# Helical minibinder design against a YaiI/YqxD family protein

The surface covered by the binder is mostly helical, with a loop at one edge, and mixes hydrophobic patches with polar and charged side chains. It belongs to a YaiI/YqxD family protein from Pseudoramibacter alactolyticus.

Target sequence: MKIILDVDTTPRAARNICDTIAQQFGLSLVSVSDIDRDAGDPRERTDRILAALTRNDIVVTDDYTLADRIYEHAMAAVSPKGFVFTAANMDELLYERYLKNKKAAEAPTPAPSKRGLARRARAEERAFTSLMLDLISPVSKEL

Starting binder, 76 residues: MEERRERRRRLREVIKEEARILARLFAQMARLFAQMNDADDDEEREELEEQIATLFDIAEELSEKIRRHAEELRRN

Computed backbone of the complex, before any changes:
């Protein structure tokens, strides 16, 4: 089992959680980035993930297009916002992201409050941590 | 009857393993805290603080899982 981490779309707190969990549970951590590409590997993140991926691996990404291409090939594809990409939610998630981007381009909204952003981020970190512990724990959810 | 007994046995094993992992996380936090107290470099101290905070966040979520599993065992 490996954790394959999309660094470009994963916040620092979630990256730290992945690194710590990999160390504490003896898992391999593989990081990919389009922003910081390794010399000698010109492939995009999605193609590098597909090449490294097995059905026993976890992929962490908040790129919904990337998730759509890979989720069926992984044990789980997970957002750092604390949810799993599945056939049941993938089309809706892609559509919601499209609408959000379209609306932002047409009429920019005022910035949300710093307190509201911090509370949401912390809730997402807790959800992500709990989800990762469920996926990798030897205390299997096959109870 | 045997299914209920087997489920309870597995749940006890789950709680035991979760508790073992939690103890390891706290032991690691204690080791990092000792390293932080010995550090002469502000950057090193900040990095150790961040690692301790991450370990604590993981321990907090694992503790909640133990609580839920213990409650499930009590009900069955």
């Amino acid at each position: 089992m490996k954790i394959i981490l999309d660094v470009d779309t994963t916040p620092r707190a979630a990256r730290n959680i992945c690194d710590t969990i990999a160390q504490q549970f003896g898992l391999s951590l593989v990081s990919v980035s389009d922003i910081d590409r390794d010399a000698g590997d010109p492939r995009e993140r999605t193609d590098r993930i597909l090449a490294a991926l097995t059905r026993n691996d976890i992929v962490v990404t908040d790129d919904y297009t990337l998730a759509d291409r890979i989720y069926e090939h992984a044990m789980a594809a997970v957002s750092p916002k604390g949810f799993v990409f599945t056939a049941a939610n993938m089309d809706e998630l892609l559509y919601e992201r499209y609408l959000k981007n379209k609306k932002a381009a047409e009429a920019p909204t005022p910035a949300p409050s710093k307190r509201g952003l911090a509370r949401r981020a912390r809730a997402e970190e807790r959800a992500f941590t709990s989800l990762m512990l469920d996926l990798i724990s030897p205390v299997s959810k096959e109870l | 009857m045997e299914e209920r007994r087997e489920r309870r046995r597995r749940l006890r094993e789950v709680i035991k393993e979760e508790a073992r992992i939690l103890a390891r996380l706290f032991a690691q936090m204690a080791r990092l805290f000792a390293q932080m107290n010995d550090a002469d470099d502000d950057e090193e101290r900040e990095e150790l603080e961040e690692q301790i905070a991450t370990l604590f966040d993981i321990a907090e979520e694992l503790s909640e899982k133990i609580r839920r599993h213990a409650e499930e065992l009590r009900r069955n």

At the start, binder helix 1 touched target Gln24, Phe25, Val139 and Leu143, while helix 2 ran across the target stretches from Arg12 to Gln24 and from Arg126 to Asp134. Each round made swaps in the template, the best design up to that point. All structures and binding effects here were computed, and would need experiments to confirm them.

## 1. Val14Thr, Thr54Asn and Lys65Pro

These swaps brought a large predicted loss, and the model could not place the binder reliably. Binder Val14 had rested on target Val139 and Leu143, Thr54 on target Asn16, Ile17 and Thr20, and Lys65 had formed a salt bridge with target Asp134. Proline within helix 2 is a likely culprit because it interrupts backbone hydrogen bonding, but it was not tested alone.

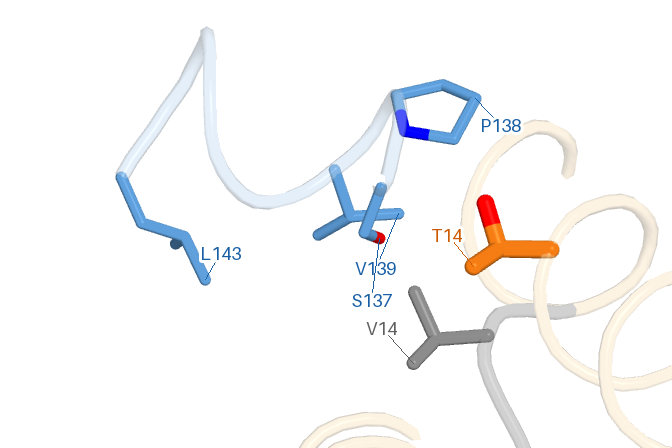
Val14Thr near target Pro138, Val139 and Leu143, with the old side chain gray, the new one orange and target residues blue. Each close-up shows one of several predicted models, with close polar atoms joined by dashes; the description keeps to bonds found in a majority of the models.

## 2. Glu17Asp and Leu62Gly

Predicted affinity was far lower with this pair, and no dependable pose emerged. Binder Glu17 had lain against target Val139, and Leu62 had grazed target Leu133. Aspartate shortens the reach, while glycine removes a hydrophobic side chain and tends to loosen helices. Either could have contributed.

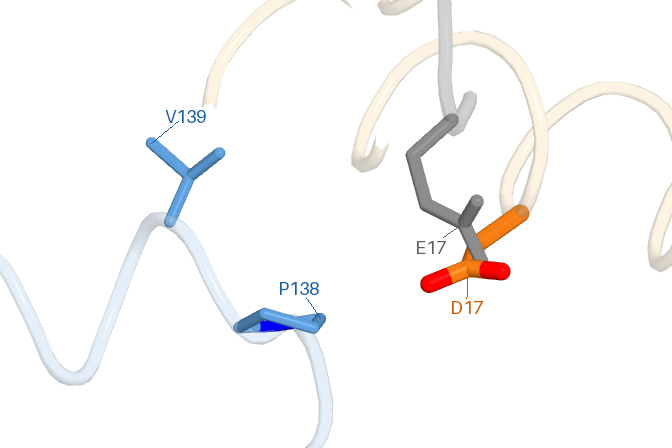
Glu17Asp beside target Pro138 and Val139.

## 3. Gln28Met

Gln28Met lowered predicted affinity. The binder's glutamine had only brushed target Gln24, whereas methionine packed against target Thr20, Ile21 and Gln24. The pose shifted, making new contacts but separating binder Val14 from target Val139 and breaking the salt bridge from binder Glu50 to target Arg12. The extra local packing apparently came at the expense of the wider fit.

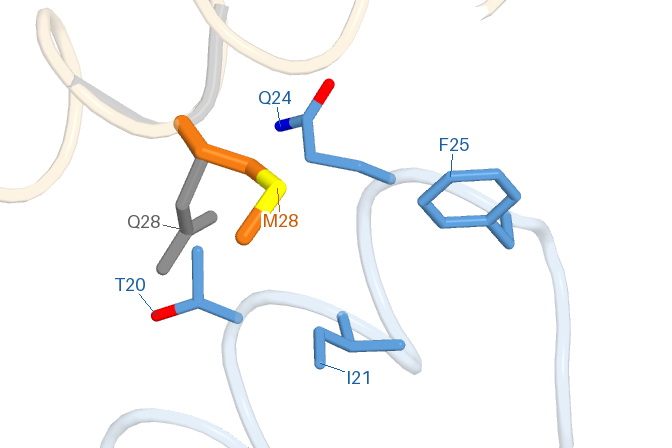
Gln28Met among target Thr20, Ile21, Gln24 and Phe25, with the old binder overlaid on the new pose.

## 4. Arg7Asn, Glu18Leu and Glu61Asp

Together these gave a predicted loss. Binder position 7 made no lasting contact either way, and Leu18 newly reached target Phe25. Binder Glu61 had packed on target Arg126 and Thr129, forming a salt bridge with the arginine; the shorter aspartate instead hydrogen-bonded to target Ser130 and touched Leu133. Losing that charge pair may have outweighed the additions.

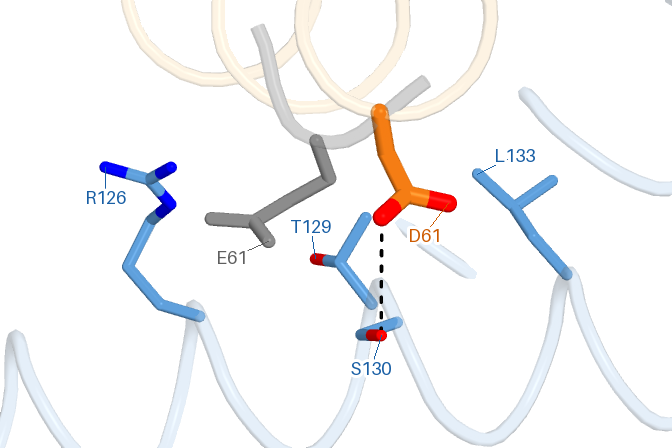
Glu61Asp with target Arg126, Thr129, Ser130 and Leu133.

## 5. Arg7Met, Glu18Ile and Thr54Trp

Predicted affinity was lower for this combination. Binder positions 7 and 18 had no stable target contact before or after. Trp54 kept the threonine's contacts with target Asn16 and Ile17 but lost Thr20, and the pose moved. The large ring may have been too bulky for this spot, although its effect was not isolated.

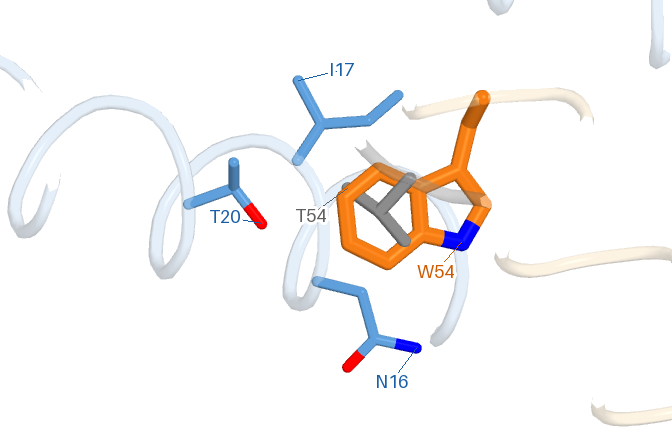
Thr54Trp against target Asn16, Ile17 and Thr20.

## 6. Leu25Gln and Leu55Asn

A large predicted loss followed these swaps. Binder Gln25 still packed on target Gln24 and added a hydrogen bond to it, but Asn55 only skimmed target Thr20 and Gln24, where leucine had packed. Both leucines probably also supported the binder's core, so making them polar may have cost more than a hydrogen bond could repay.

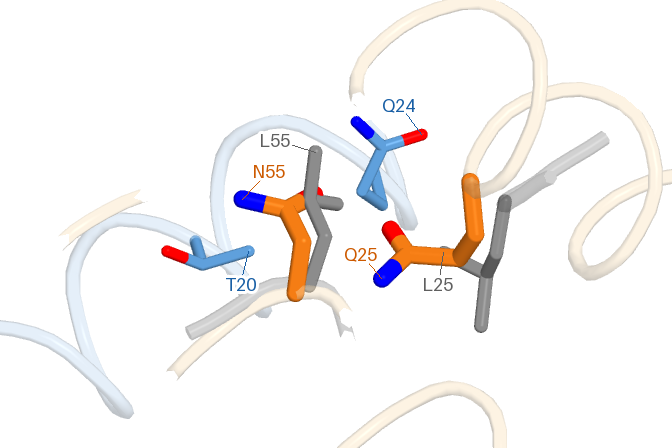
Leu25Gln and Leu55Asn facing target Thr20 and Gln24.

## 7. Ile58Lys

Ile58Lys alone made predicted affinity much lower and left the pose uncertain. The binder's isoleucine had sat centrally, against target Thr20, Thr129 and Leu133. Lysine would put a charge on this largely nonpolar patch with no obvious partner, which plausibly explains the result.

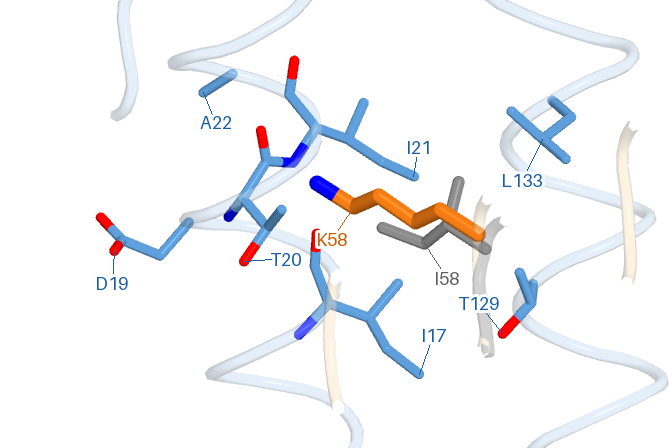
Ile58Lys overlaid on the earlier pose, near target Ile17, Thr20, Ile21, Thr129 and Leu133.

## 8. Gln28Leu

The outcome of Gln28Leu was a large predicted loss, without a trustworthy pose. The glutamine's faint contact with target Gln24 hardly explains so big an effect. Since methionine had also fared worse, this binder position seemed to prefer its polar amide to a hydrophobic replacement.

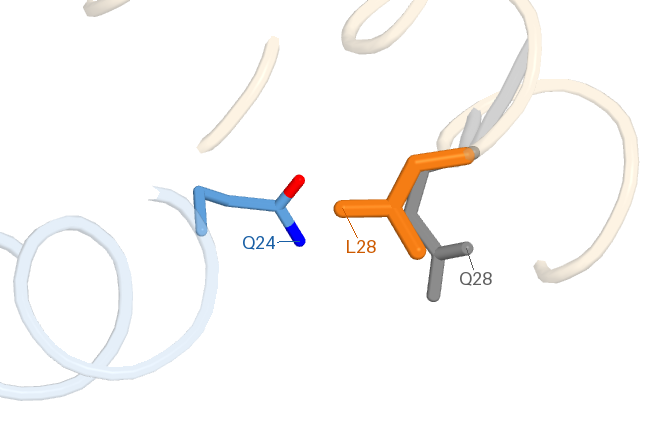
Gln28Leu overlaid on the earlier pose beside target Gln24.

## 9. Leu11Ile

Predicted affinity was essentially unchanged by Leu11Ile. The binder's leucine had just reached target Leu143, and isoleucine made no persistent contact. Some packing elsewhere also lapsed, including binder Val14 on target Leu143, suggesting that this outer edge contributed little.

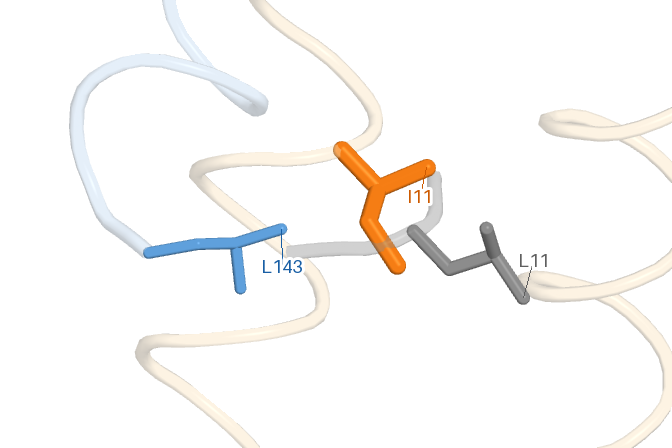
Leu11Ile near target Leu143.

## 10. Val14Thr

On its own, Val14Thr was neutral for predicted affinity. Threonine, similar in shape to valine, kept the binder's contact with target Val139 while giving up Leu143. This pointed to Thr54Asn, Lys65Pro or the combination as the source of the predicted loss in round 1.

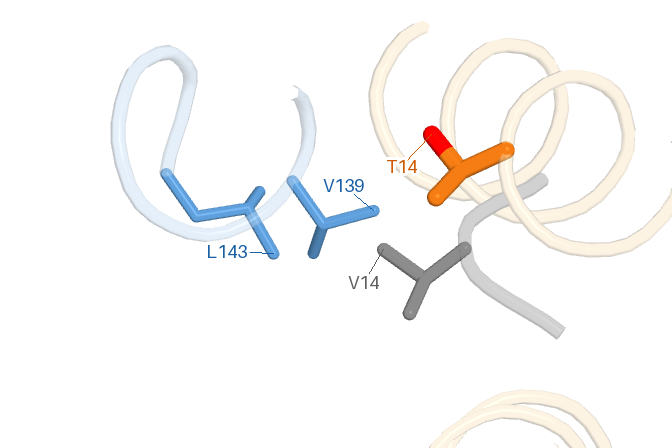
Val14Thr beside target Val139 and Leu143.

## 11. His69Ile

His69Ile produced a predicted gain and became the template. The histidine, late in binder helix 2, had made no steady contact, but isoleucine packed on target Val139. The pose shifted so that binder Leu11 also met that valine, Arg7 hydrogen-bonded to its backbone, and Gln28 hydrogen-bonded to target Gln24. A hydrophobic cluster around Val139 probably compensated for the contacts lost, including binder Thr54 on target Thr20.

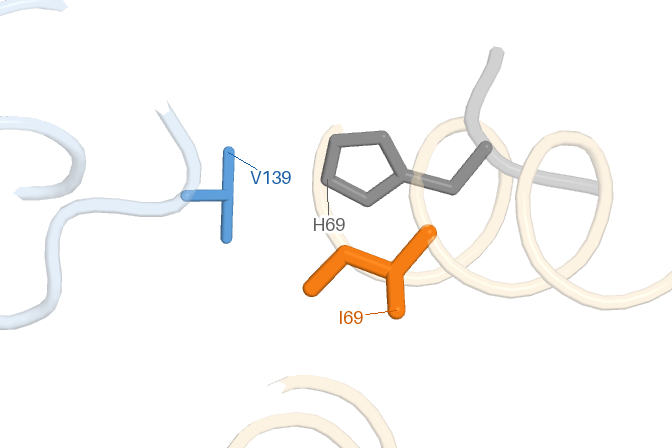
His69Ile next to target Val139.

## 12. Leu11Phe

Leu11Phe left predicted affinity about level. The larger binder side chain kept target Val139 and also reached Glu142 and Leu143. Binder Arg7 and Arg10 formed salt bridges with target Glu142, but Arg7 lost its hydrogen bond to the target Val139 backbone. Contacts at the target's probably mobile chain end seemed to offer no net benefit.

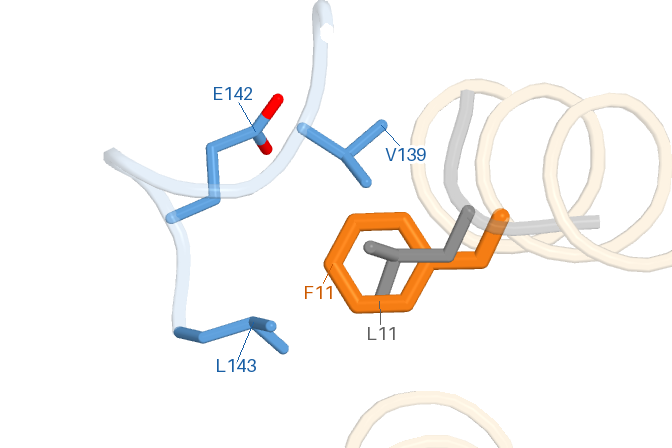
Leu11Phe with target Val139, Glu142 and Leu143.

## 13. Arg10Leu and Leu25Ile

Predicted affinity was higher with this pair, and both swaps entered the template. Binder Arg10 had brushed target Ser137 and Pro138, and leucine brushed only the proline. Ile25 packed on target Gln24 as leucine had. Elsewhere, binder Thr54 and Leu55 regained target Thr20, while Gln28 lost its hydrogen bond. Better seating of helix 2 may explain the result, but neither swap could be credited separately.

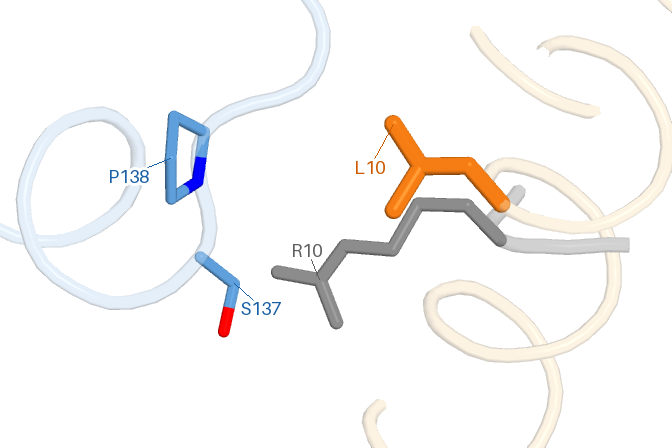
Arg10Leu near target Ser137 and Pro138.

## 14. Ile21Lys, Glu50Leu and Lys65Asn

This set caused a steep predicted loss, with no reliable placement of the binder. Binder Ile21 had packed on target Phe25, Glu50 had paired with target Arg12 and hydrogen-bonded to Asn16, and Lys65 had hydrogen-bonded to the backbone of target Leu133 and Ser137. The swaps put a charge beside an aromatic patch, removed a salt-bridge partner and shortened a long side chain, so any of them might have mattered.

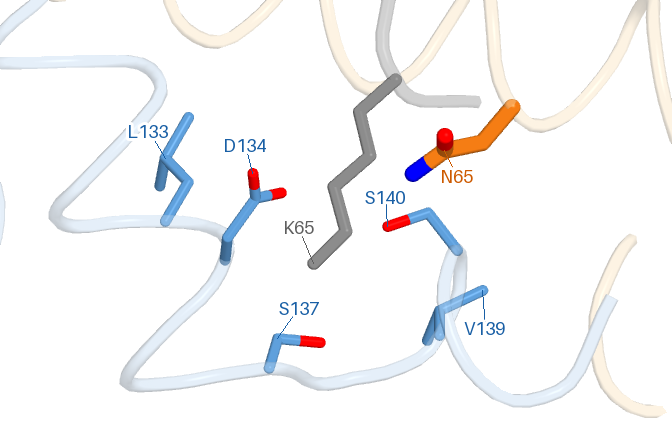
Lys65Asn near target Leu133, Asp134, Ser137 and Val139.

## 15. Glu18His

With Glu18His, predicted affinity was far lower. The binder's glutamate had lightly touched target Ser137, and histidine lightly touched both Ser137 and Ser140. Binder Arg7 and Lys65 gave up backbone hydrogen bonds to target Val139 and Leu133, forming salt bridges with Glu142 and Asp134 instead. These exchanges do not readily explain the size of the effect.

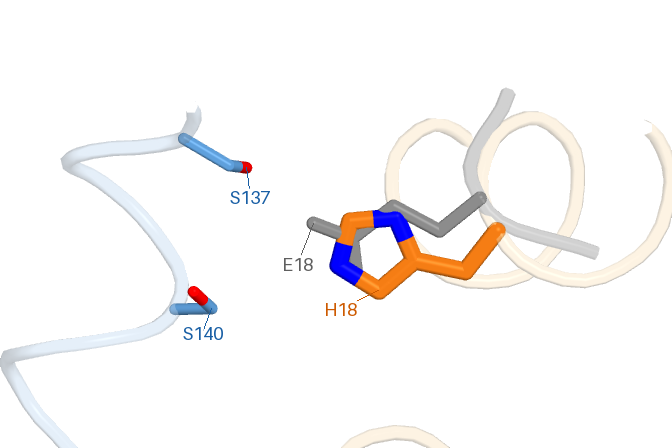
Glu18His beside target Ser137 and Ser140.

## 16. Glu47Ala, Ala53His and Asp57Val

The three swaps yielded a predicted gain and were carried into the template. Binder position 47 stayed clear of the target. His53 packed against and hydrogen-bonded to target Glu125, which alanine had not engaged. Binder Asp57 had placed a negative charge near that same glutamate, whereas valine packed on target Ile17, Glu125 and Thr129. Binder Gln28 also recovered its hydrogen bond to target Gln24. Relieving repulsion while adding packing and a polar partner is a plausible explanation, though the contributions were not separated.

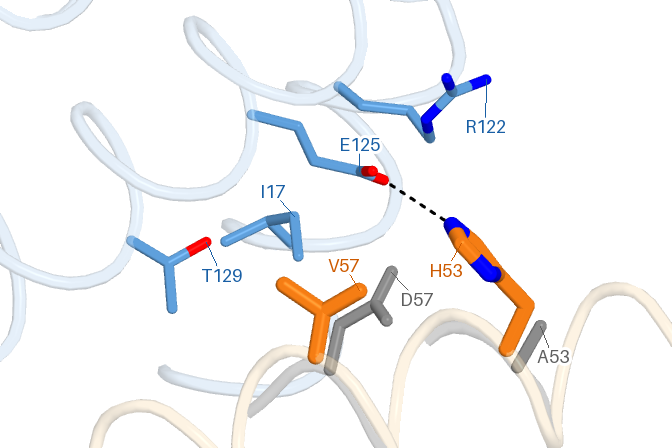
Asp57Val and Ala53His among target Ile17, Arg122, Glu125 and Thr129.

## 17. Val14Thr, Phe33Lys and Lys65Leu

These swaps made no appreciable difference to predicted affinity. Binder Thr14 touched target Pro138 as well as Val139, and position 33 remained outside the interface. Leu65 kept the packing on target Leu133 but lost the lysine's hydrogen bonds to the target backbone. Those bonds appeared dispensable here, perhaps because leucine still offered nonpolar contact and suited the helix.

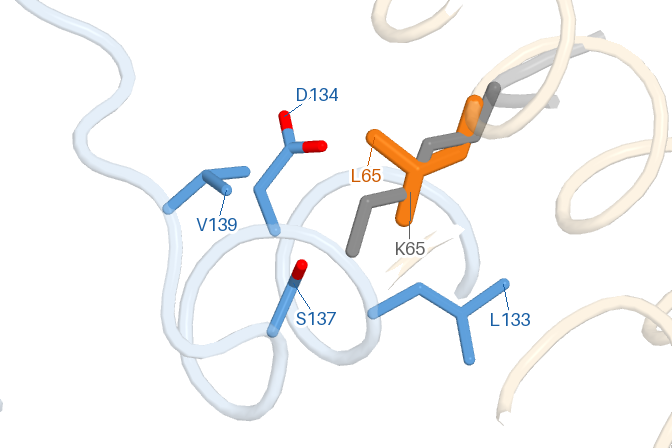
Lys65Leu with target Leu133, Asp134, Ser137 and Val139.

## 18. Val14Thr

Applied alone to the current template, Val14Thr left predicted affinity much the same. Threonine held the valine's contact with target Val139, while binder Leu10 settled against target Pro138. As in round 10, a small branched shape seemed sufficient, even with a hydroxyl on it.

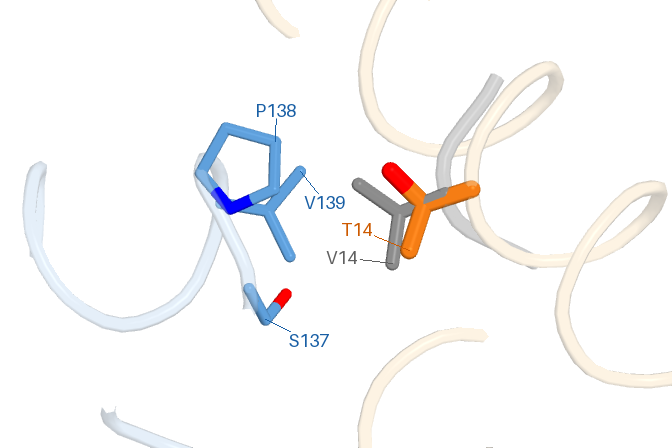
Val14Thr alongside target Ser137, Pro138 and Val139.

## 19. Ile58Val

Neither a predicted gain nor a loss came from Ile58Val. The binder's isoleucine had packed on target Ile17, Thr20, Ile21 and Thr129, and the smaller valine retained Thr20 and Ile21. Set beside the lysine in round 7, this suggested that staying nonpolar mattered more than exact size.

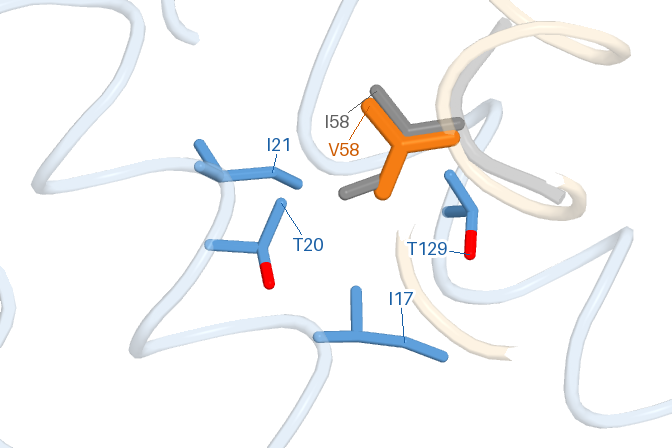
Ile58Val against target Ile17, Thr20, Ile21 and Thr129.

## The best design and what the predictions favor

The best design was the template from round 16, carrying Arg10Leu, Leu25Ile, Glu47Ala, Ala53His, Asp57Val and His69Ile. Its predicted affinity was far higher than that of the starting binder, and its interface was modelled with confidence.

Final binder: MEERRERRRLLREVIKEEARILARIFAQMARLFAQMNDADDDEEREALEEQIHTLFVIAEELSEKIRRIAEELRRN

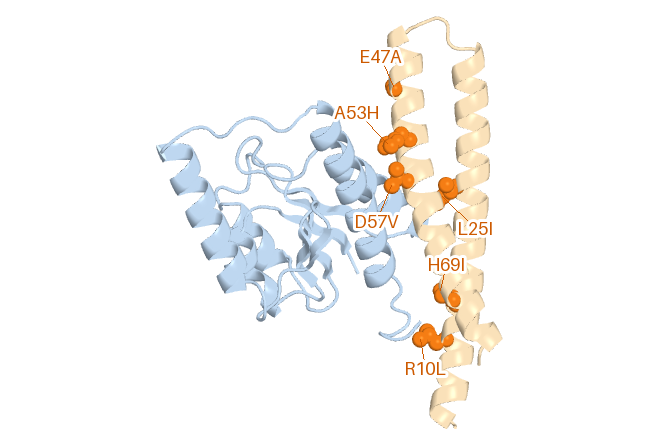
The final complex, with the target pale blue, the binder pale orange and side chains that differ from the start as orange spheres.

The predictions favor a nonpolar center on binder helix 2: isoleucine or valine at 58, with Thr54, Leu55 and Val57, covering target Ile17, Thr20, Ile21 and Thr129. Beside it, binder Ile21 and Leu62 cover target Phe25, and Ile25 rests on target Gln24. At the loop, the models favor hydrophobic Ile69 against target Val139, joined by binder Leu11 and a valine or threonine at 14.

Around the rim, the favored arrangement matches polar partners: binder Glu50 with target Arg12, His53 with target Glu125, Arg68 with target Asp134, and Arg24 and Gln28 with target Gln24. Binder position 65 accepted lysine or leucine against target Leu133.

The predictions argue against lysine at binder position 58, methionine or leucine at 28, and histidine at 18. Evidence from combined swaps also cautions against an acid facing target Glu125, proline or glycine within helix 2, tryptophan at binder position 54, a shortened Glu61, and polar replacements at 21, 25 and 55. Extra contacts with target Glu142 and Leu143 brought no predicted benefit.